# Side chains at the interface: a minibinder for gamma-glutamylcyclotransferase

Our target was gamma-glutamylcyclotransferase from Labedella, possibly one domain of it: MTESHALFSYGTLRYPSVQLSTFGRELPTTEDALPGFVVSSVVITDEHVLAVSGTDVHPALVWTGSPDDVVRGAVLDVTTAELDAADTYEVDDYVRIAVRLASGRHGWAYVHRDGRPPA

We began with this 83-residue helical binder: MSPEDEAEVRRFIPRALRLQDFFNNFPGIVSPELARRAERFFSEFMELLLDFTIEDVRESTAEFEEINRLFYEALMRARAAAQ

Folding the sequences together gives this model.
Amino acid sequence: MTESHALFSYGTLRYPSVQLSTFGRELPTTEDALPGFVVSSVVITDEHVLAVSGTDVHPALVWTGSPDDVVRGAVLDVTTAELDAADTYEVDDYVRIAVRLASGRHGWAYVHRDGRPPA
Amino acid sequence: MSPEDEAEVRRFIPRALRLQDFFNNFPGIVSPELARRAERFFSEFMELLLDFTIEDVRESTAEFEEINRLFYEALMRARAAAQ
Repeated sequence: MTESHALFSYGTLRYPSVQLSTFGRELPTTEDALPGFVVSSVVITDEHVLAVSGTDVHPALVWTGSPDDVVRGAVLDVTTAELDAADTYEVDDYVRIAVRLASGRHGWAYVHRDGRPPA
Repeated sequence: MSPEDEAEVRRFIPRALRLQDFFNNFPGIVSPELARRAERFFSEFMELLLDFTIEDVRESTAEFEEINRLFYEALMRARAAAQ
């Protein structure tokens, strides 16, 4: 059995069609939540394509540390290869970090580079 | 589809999905007119997602970039108002 990782998503990656488009298969998906974070809006220059159009806007996870802040979403069971591939396609403003989900599961989330929990 | 075209499709899809995520999380910062326009675009995008081609990218790019620009402007207005 290939190694399985829990990847947290609060967005469209939860949809089967998006999973098929992104990973080539539907993924086991379970509702969960990410404490200590909020979803914030961000402005990103599209740097991994080319400096052609300039600017995208999209949400990002940002650490607040408040026990009252919880982002609801789902955990997707991904292979190591799928997780590595996701790292390749994310924009520079995001980083993948290890997180503890509300269920108690250990997993991963992509968060804003400047919104990481303290070291 | 050529390798260059495939790469262009692979770049477009995540951009569109991220903008759709922004709209879904922050719909209240845009006008009702922009919200309806974006909903029509993303609904069509989602219907085509599994078979998205370079022709779909080319047909979608102008509207996508305009919606993206309008969302950026709405975000900037909301941030300025919050000062």

The site combined target strands, around Val39 to Val43 and Thr55 to Pro59, with nearby helices and loops carrying Thr12, Val18 and Tyr89. Every structure and outcome here was computed, and none was measured. Each variant made substitutions in the baseline, the best binder so far, and was compared with it.

## 1. M46I

Met46, in the binder's second helix, rested against target Val18. In the M46I variant, predicted recognition of the target was better. Ile46 packed on target Tyr15, and binder Arg18 gained a hydrogen bond to target His58. The branched side chain may have fitted more snugly. This became the baseline.

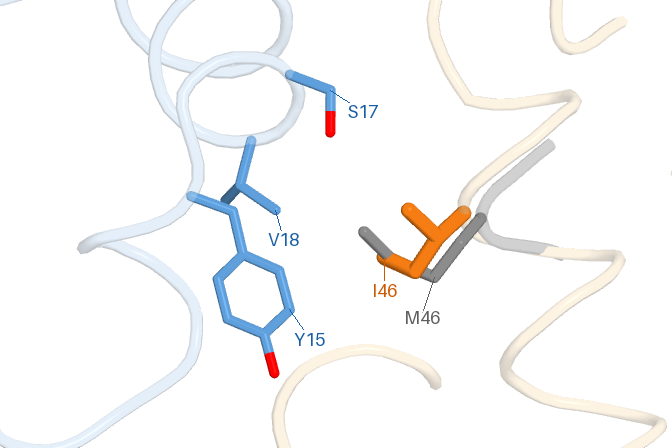
M46I near target Tyr15, Ser17 and Val18, with the old side chain gray, the new one orange and target residues blue. Dashes in these pictures mark polar contacts in a single prediction; a bond that most other predictions lack is treated as absent in the text.

## 2. N25F, F26L

In the first helix, Asn25 touched target Tyr10 and Val39, while Phe26 covered target Val39 to Ser41. When we introduced N25F and F26L, we saw much looser predicted binding. No reliable pose emerged. Perhaps one ring crowded the strand while losing the other left a gap.

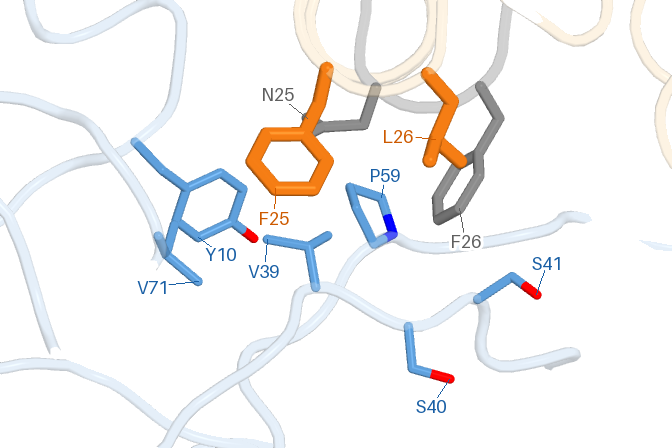
N25F and F26L near target Tyr10, Val39 and Ser41.

## 3. L17I

Leu17, also in the first helix, packed against target Val18. L17I was likely a major setback, and the complex could not be placed with confidence. Isoleucine is equally greasy but branches nearer the backbone, so shape probably mattered.

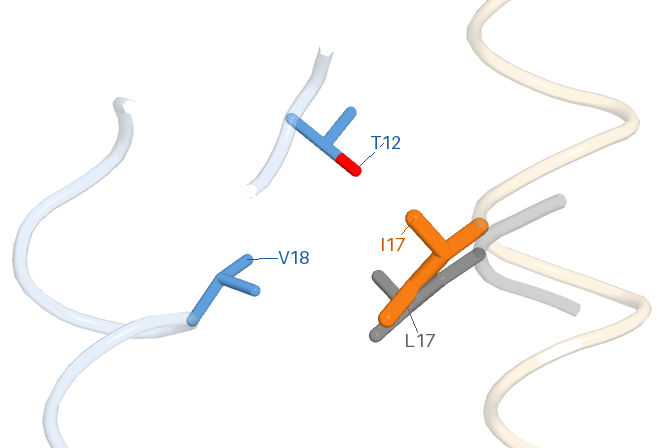
L17I, overlaid on the baseline pose, near target Thr12 and Val18.

## 4. R15H, Q20W, F71K, L75A

Arg15 formed a salt bridge with target Asp56, and Gln20 touched target Thr12. In the third helix, Phe71 grazed target Val57 and Leu75 met target Ser41. In this variant, predicted recognition was far poorer, with no dependable pose. Lost charge pairing, added bulk or thinner packing could each have contributed.

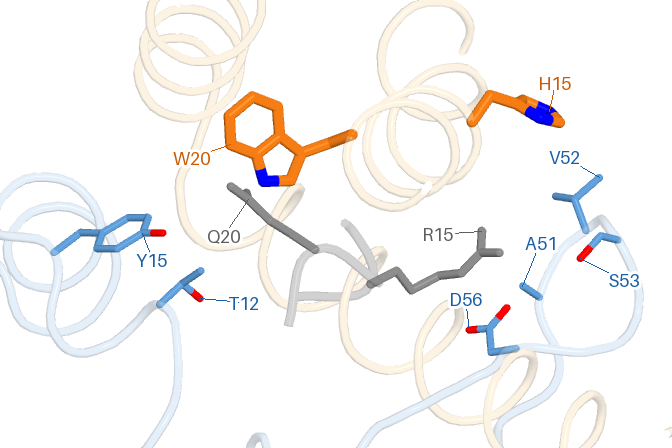
Q20W and R15H, overlaid on the baseline pose, near target Thr12 and Asp56.

## 5. L49F, L75I

Leu49, in the second helix, nestled against target Ser17, Val18 and Ser21; Leu75 lay on target Ser41. With L49F and L75I, we saw predicted binding loosen sharply. The placement became uncertain although both positions stayed hydrophobic, again suggesting a demand for shape.

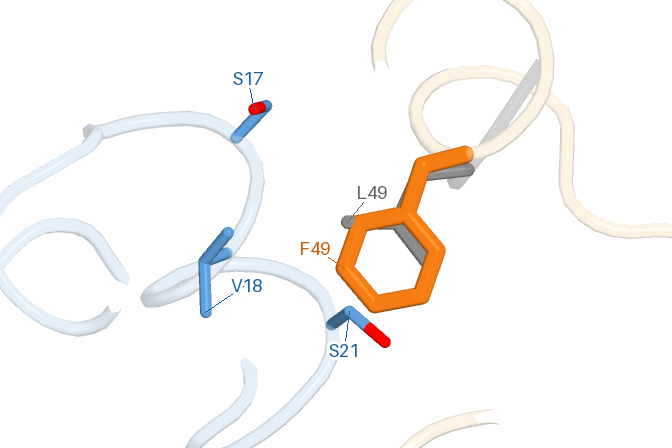
L49F near target Ser17, Val18 and Ser21.

## 6. I13A, R15N, F22M, N25Q

Along the first helix, Ile13 brushed target Ser21, Arg15 paired with target Asp56, Phe22 lay over target Ser41, Val57 and His58, and Asn25 met target Tyr10 and Val39. This set was likely a large step backward, yielding no trustworthy pose. Removing the charge or the ring was a plausible cause.

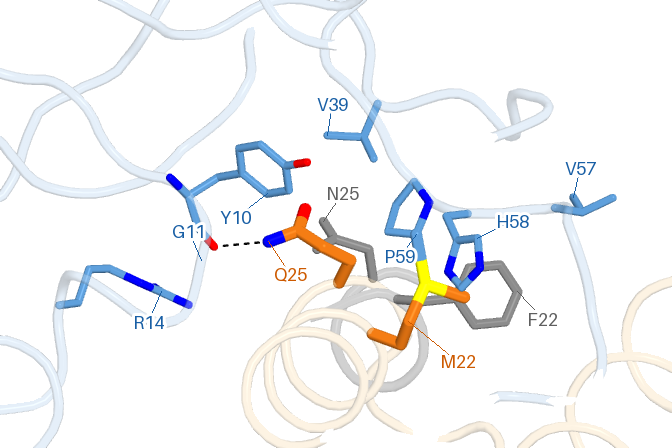
N25Q and F22M near target Tyr10, Val39, Val57 and His58.

## 7. Q20R, L50D, M76Y, R79L

Gln20 touched target Thr12, and the loop residue Leu50 packed on target Ser17, Leu20 and Ser21. In the third helix, Met76 skimmed target Val43, and Arg79 hydrogen-bonded to the target's Ser41 backbone. Predicted recognition was much poorer, and the pose was unresolved. Leucine cannot supply that bond, and aspartate probably suited the greasy contact badly.

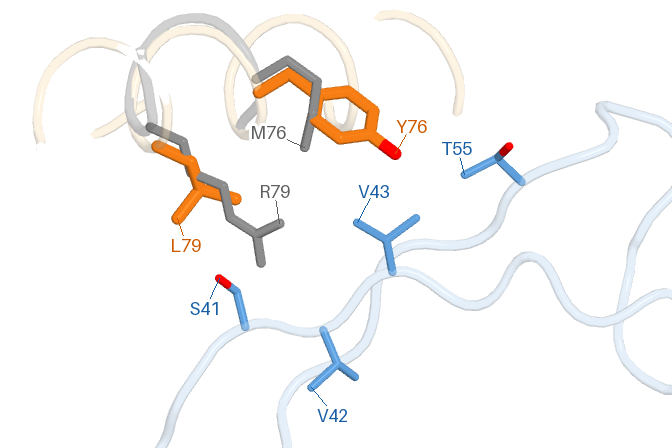
M76Y and R79L, overlaid on the baseline pose, near target Ser41 and Val43.

## 8. Q20H, L49Q

Gln20 sat on target Thr12, and Leu49 on target Ser17, Val18 and Ser21. When we introduced Q20H and L49Q, modelled binding loosened greatly. Both newcomers only grazed the target, and binder Leu50 lost target Leu20. A polar amide probably replaced leucine poorly, though histidine may have shared the blame.

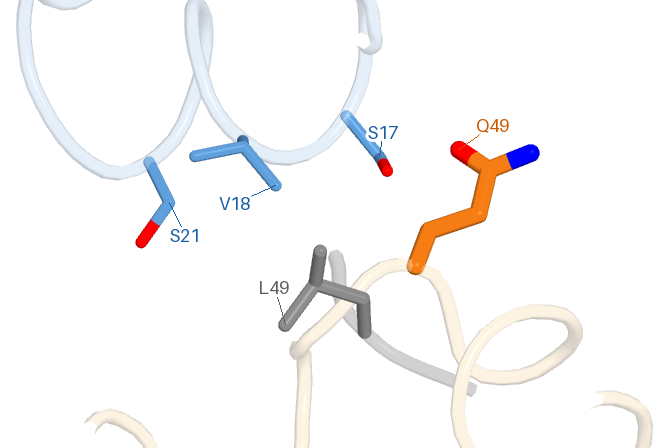
L49Q near target Ser17, Val18 and Ser21.

## 9. P14R, N25Q, E44R, I46M

Pro14 and Glu44 had no lasting target contact, Asn25 touched target Tyr10 and Val39, and Ile46 touched target Tyr15. This combination was likely an improvement.

Arg14 packed on target Tyr89 and hydrogen-bonded to it through the backbone, while Gln25 also reached target Pro59. Arg44 made no steady contact, and the restored Met46 made only light ones. Binder Arg18 switched its hydrogen bond from target His58 to the target's Tyr89 backbone. Removing a helix proline and engaging Tyr89 may have helped, but no substitution was isolated. All four entered the baseline.

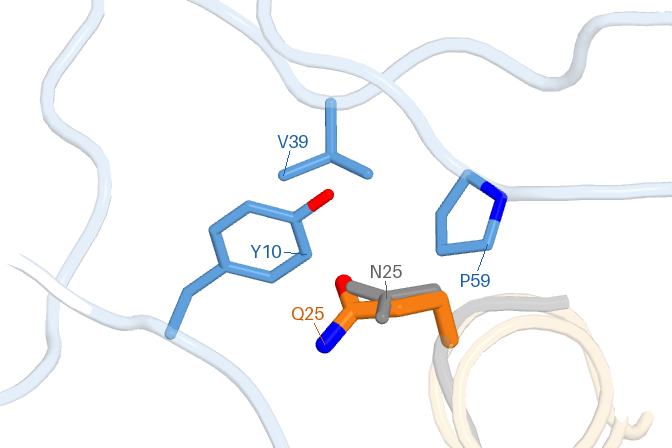
N25Q near target Tyr10, Val39 and Pro59.

## 10. Q20M

Gln20 still leaned on target Thr12. In the Q20M variant, predicted recognition was intact, essentially unchanged. Methionine made the same contact, suggesting that the amide was dispensable. The baseline kept glutamine.

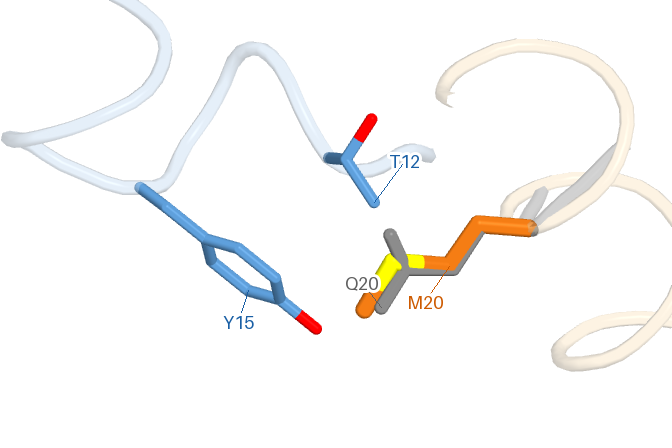
Q20M near target Thr12 and Tyr15.

## 11. R18Q, R79K

Arg18 packed on target His58 and bonded to the target's Tyr89 backbone; Arg79 bonded to both backbone and side chain of target Ser41. With R18Q and R79K, we saw far looser predicted binding and no convincing pose. Both replacements may have lacked the reach.

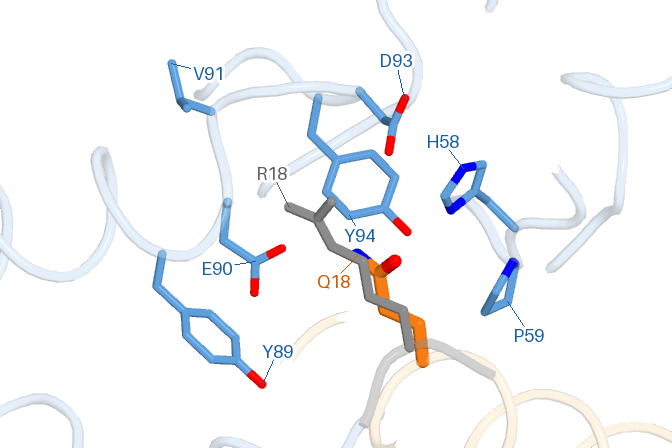
R18Q near target His58, Tyr89 and Glu90.

## 12. R79K

Here only Arg79, the partner of target Ser41, changed. R79K was likely a severe setback by itself. Lysine kept the charge but held no steady target contact, so arginine's longer reach and forked hydrogen-bonding tip probably mattered.

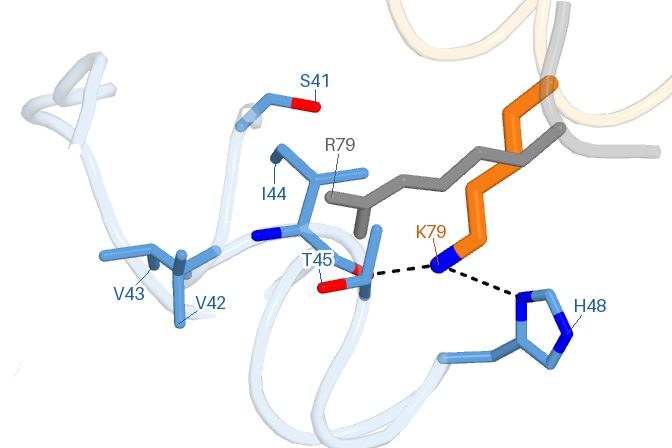
R79K near target Ser41, Val42 and Val43.

## 13. E65D, N68D

In the third helix, Glu65 touched target Val52, and Asn68 hydrogen-bonded to target Asp56 and the Thr55 backbone. In this variant, predicted recognition was far poorer. Asp65 lost contact, Asp68 hardly reached target Thr55, and binder Arg15 lost its salt bridge. A negative charge beside target Asp56 was probably unwelcome.

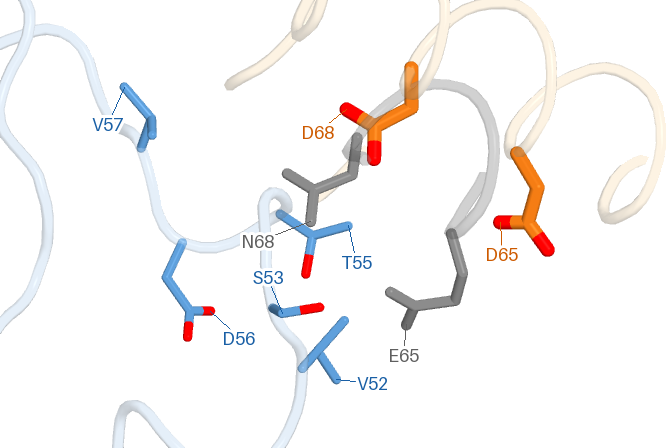
N68D and E65D near target Val52, Thr55 and Asp56.

## 14. I13N, R18L, N24S, R79D

Ile13 brushed target Ser21 and Tyr89, and Asn24 brushed target Thr12 and Tyr15. Arg18 and Arg79 bonded to target Tyr89 and Ser41, respectively. When we introduced these substitutions, expected binding fell steeply. Leu18 still packed on target His58 but could not hydrogen-bond, and the other three held no contact. Given variant 12, losing Arg79 may have been enough.

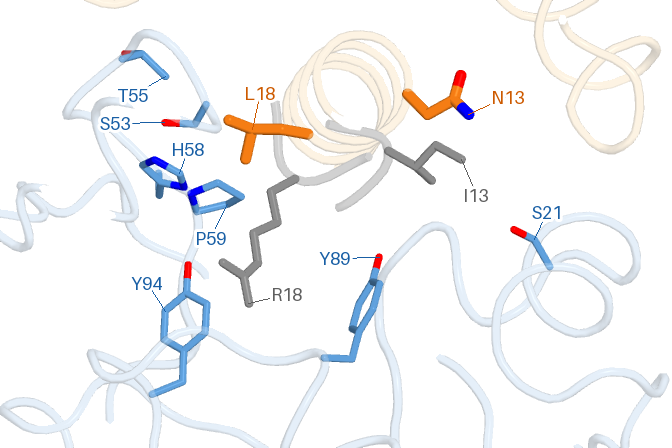
R18L and I13N near target Ser21, His58 and Tyr89.

## 15. D21E

Asp21, in the first helix, fitted against target Gly11, Thr12 and Pro59, bonding to both backbone and side chain of Thr12. D21E was likely a serious setback. Glutamate kept Gly11 and the backbone bond but lost the side-chain bond and the packing on Thr12 and Pro59. One extra carbon apparently overshot this niche.

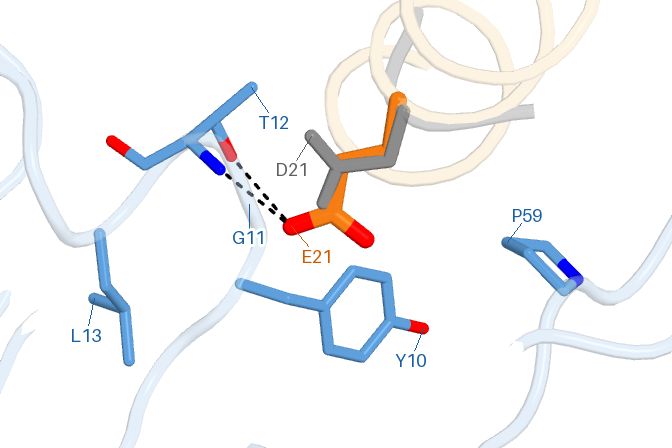
D21E near target Gly11, Thr12 and Pro59.

## 16. Q20M, P27R

Gln20 touched target Thr12, while Pro27, late in the first helix, had no regular target partner. In this variant, predicted recognition was better. Met20 kept Thr12, Arg27 made no steady contact, and binder Arg79 retained only its backbone bond to target Ser41. Since Q20M alone had been neutral, P27R or the pairing seemed responsible, though the contacts did not explain why. Both joined the baseline.

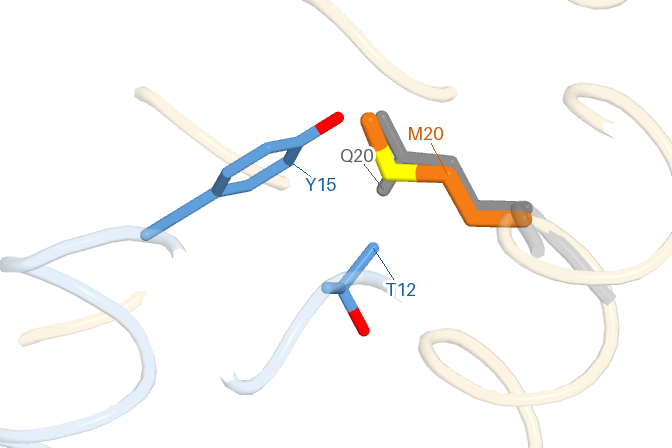
Q20M beside target Thr12 and Tyr15.

## 17. R18G, F26K, F71G, Y72Q

Arg18 engaged target His58, Tyr89 and now Glu90. Phe26 covered target Val39 to Ser41 and Pro59, Phe71 met target Val57, and Tyr72 spanned target Val43, Thr55 and Val57. With these substitutions, we saw much looser predicted binding. The pose shifted, both glycines barely made contact, and Lys26 kept only target Ser41. Gln72's new hydrogen bonds to target Thr55 apparently could not offset the losses.

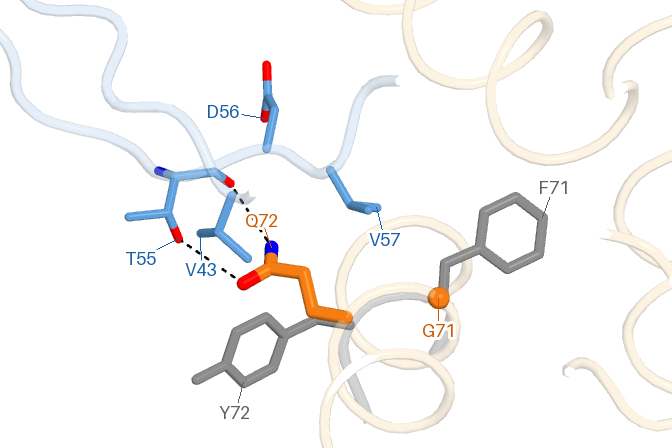
Y72Q and F71G near target Val43, Thr55 and Val57.

## 18. E6R, Q25A, L48R, M76L

Glu6 and Leu48 had no persistent target contact, Gln25 packed on target Tyr10 and Val39, and Met76 skimmed target Val43. This set was likely a wash. Ala25 just brushed target Val39, the others held no contact, and binder Arg18 lost its salt bridge to target Glu90. These contacts may have been minor, or their loss offset. The baseline stayed.

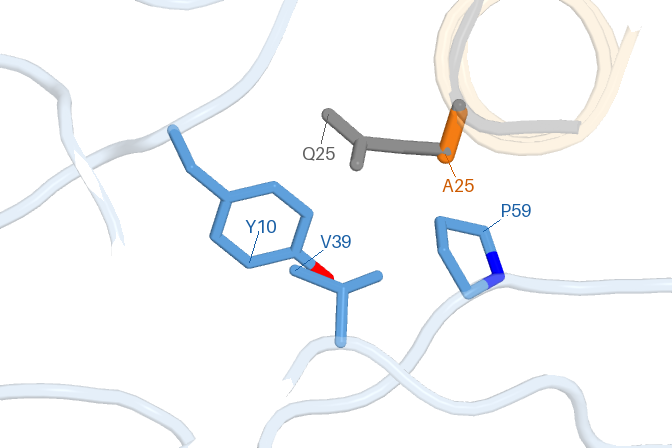
Q25A near target Tyr10, Val39 and Pro59.

Variant 16 was the best overall, predicted to bind far better than the start, with a confidently modelled interface. It carried P14R, Q20M, N25Q, P27R and E44R: MSPEDEAEVRRFIRRALRLMDFFNQFRGIVSPELARRAERFFSRFMELLLDFTIEDVRESTAEFEEINRLFYEALMRARAAAQ

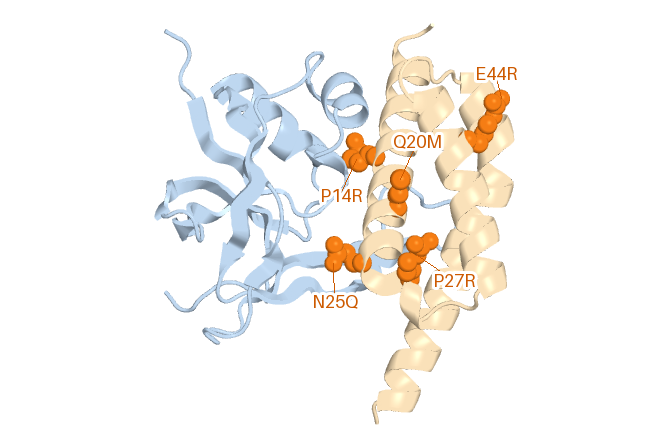
The final complex, with the target pale blue, the binder pale orange and side chains changed from the start as orange spheres.

So what did this target want? Single substitutions gave the clearest answers. The predictions favored a short aspartate at binder position 21 for target Thr12, arginine at 79 for the target's Ser41 backbone, and leucine at 17 against target Val18. Even close chemical relatives fared badly there.

With less certainty, since these changed in groups, they favored binder aromatics at 22, 26, 71 and 72 over the target strands, and leucines at 49 and 50 against the target helix around Ser21. They also favored binder Arg14 and Arg18 near target Tyr89, and Arg15 and neutral Asn68 near target Asp56. Binder positions 20, 25 and 46 allowed some latitude, and the better designs shed the prolines at 14 and 27.

The predictions argued against negative charge beside target Asp56, polar replacements for the hydrophobic contacts, and treating a similar side chain as an equivalent one.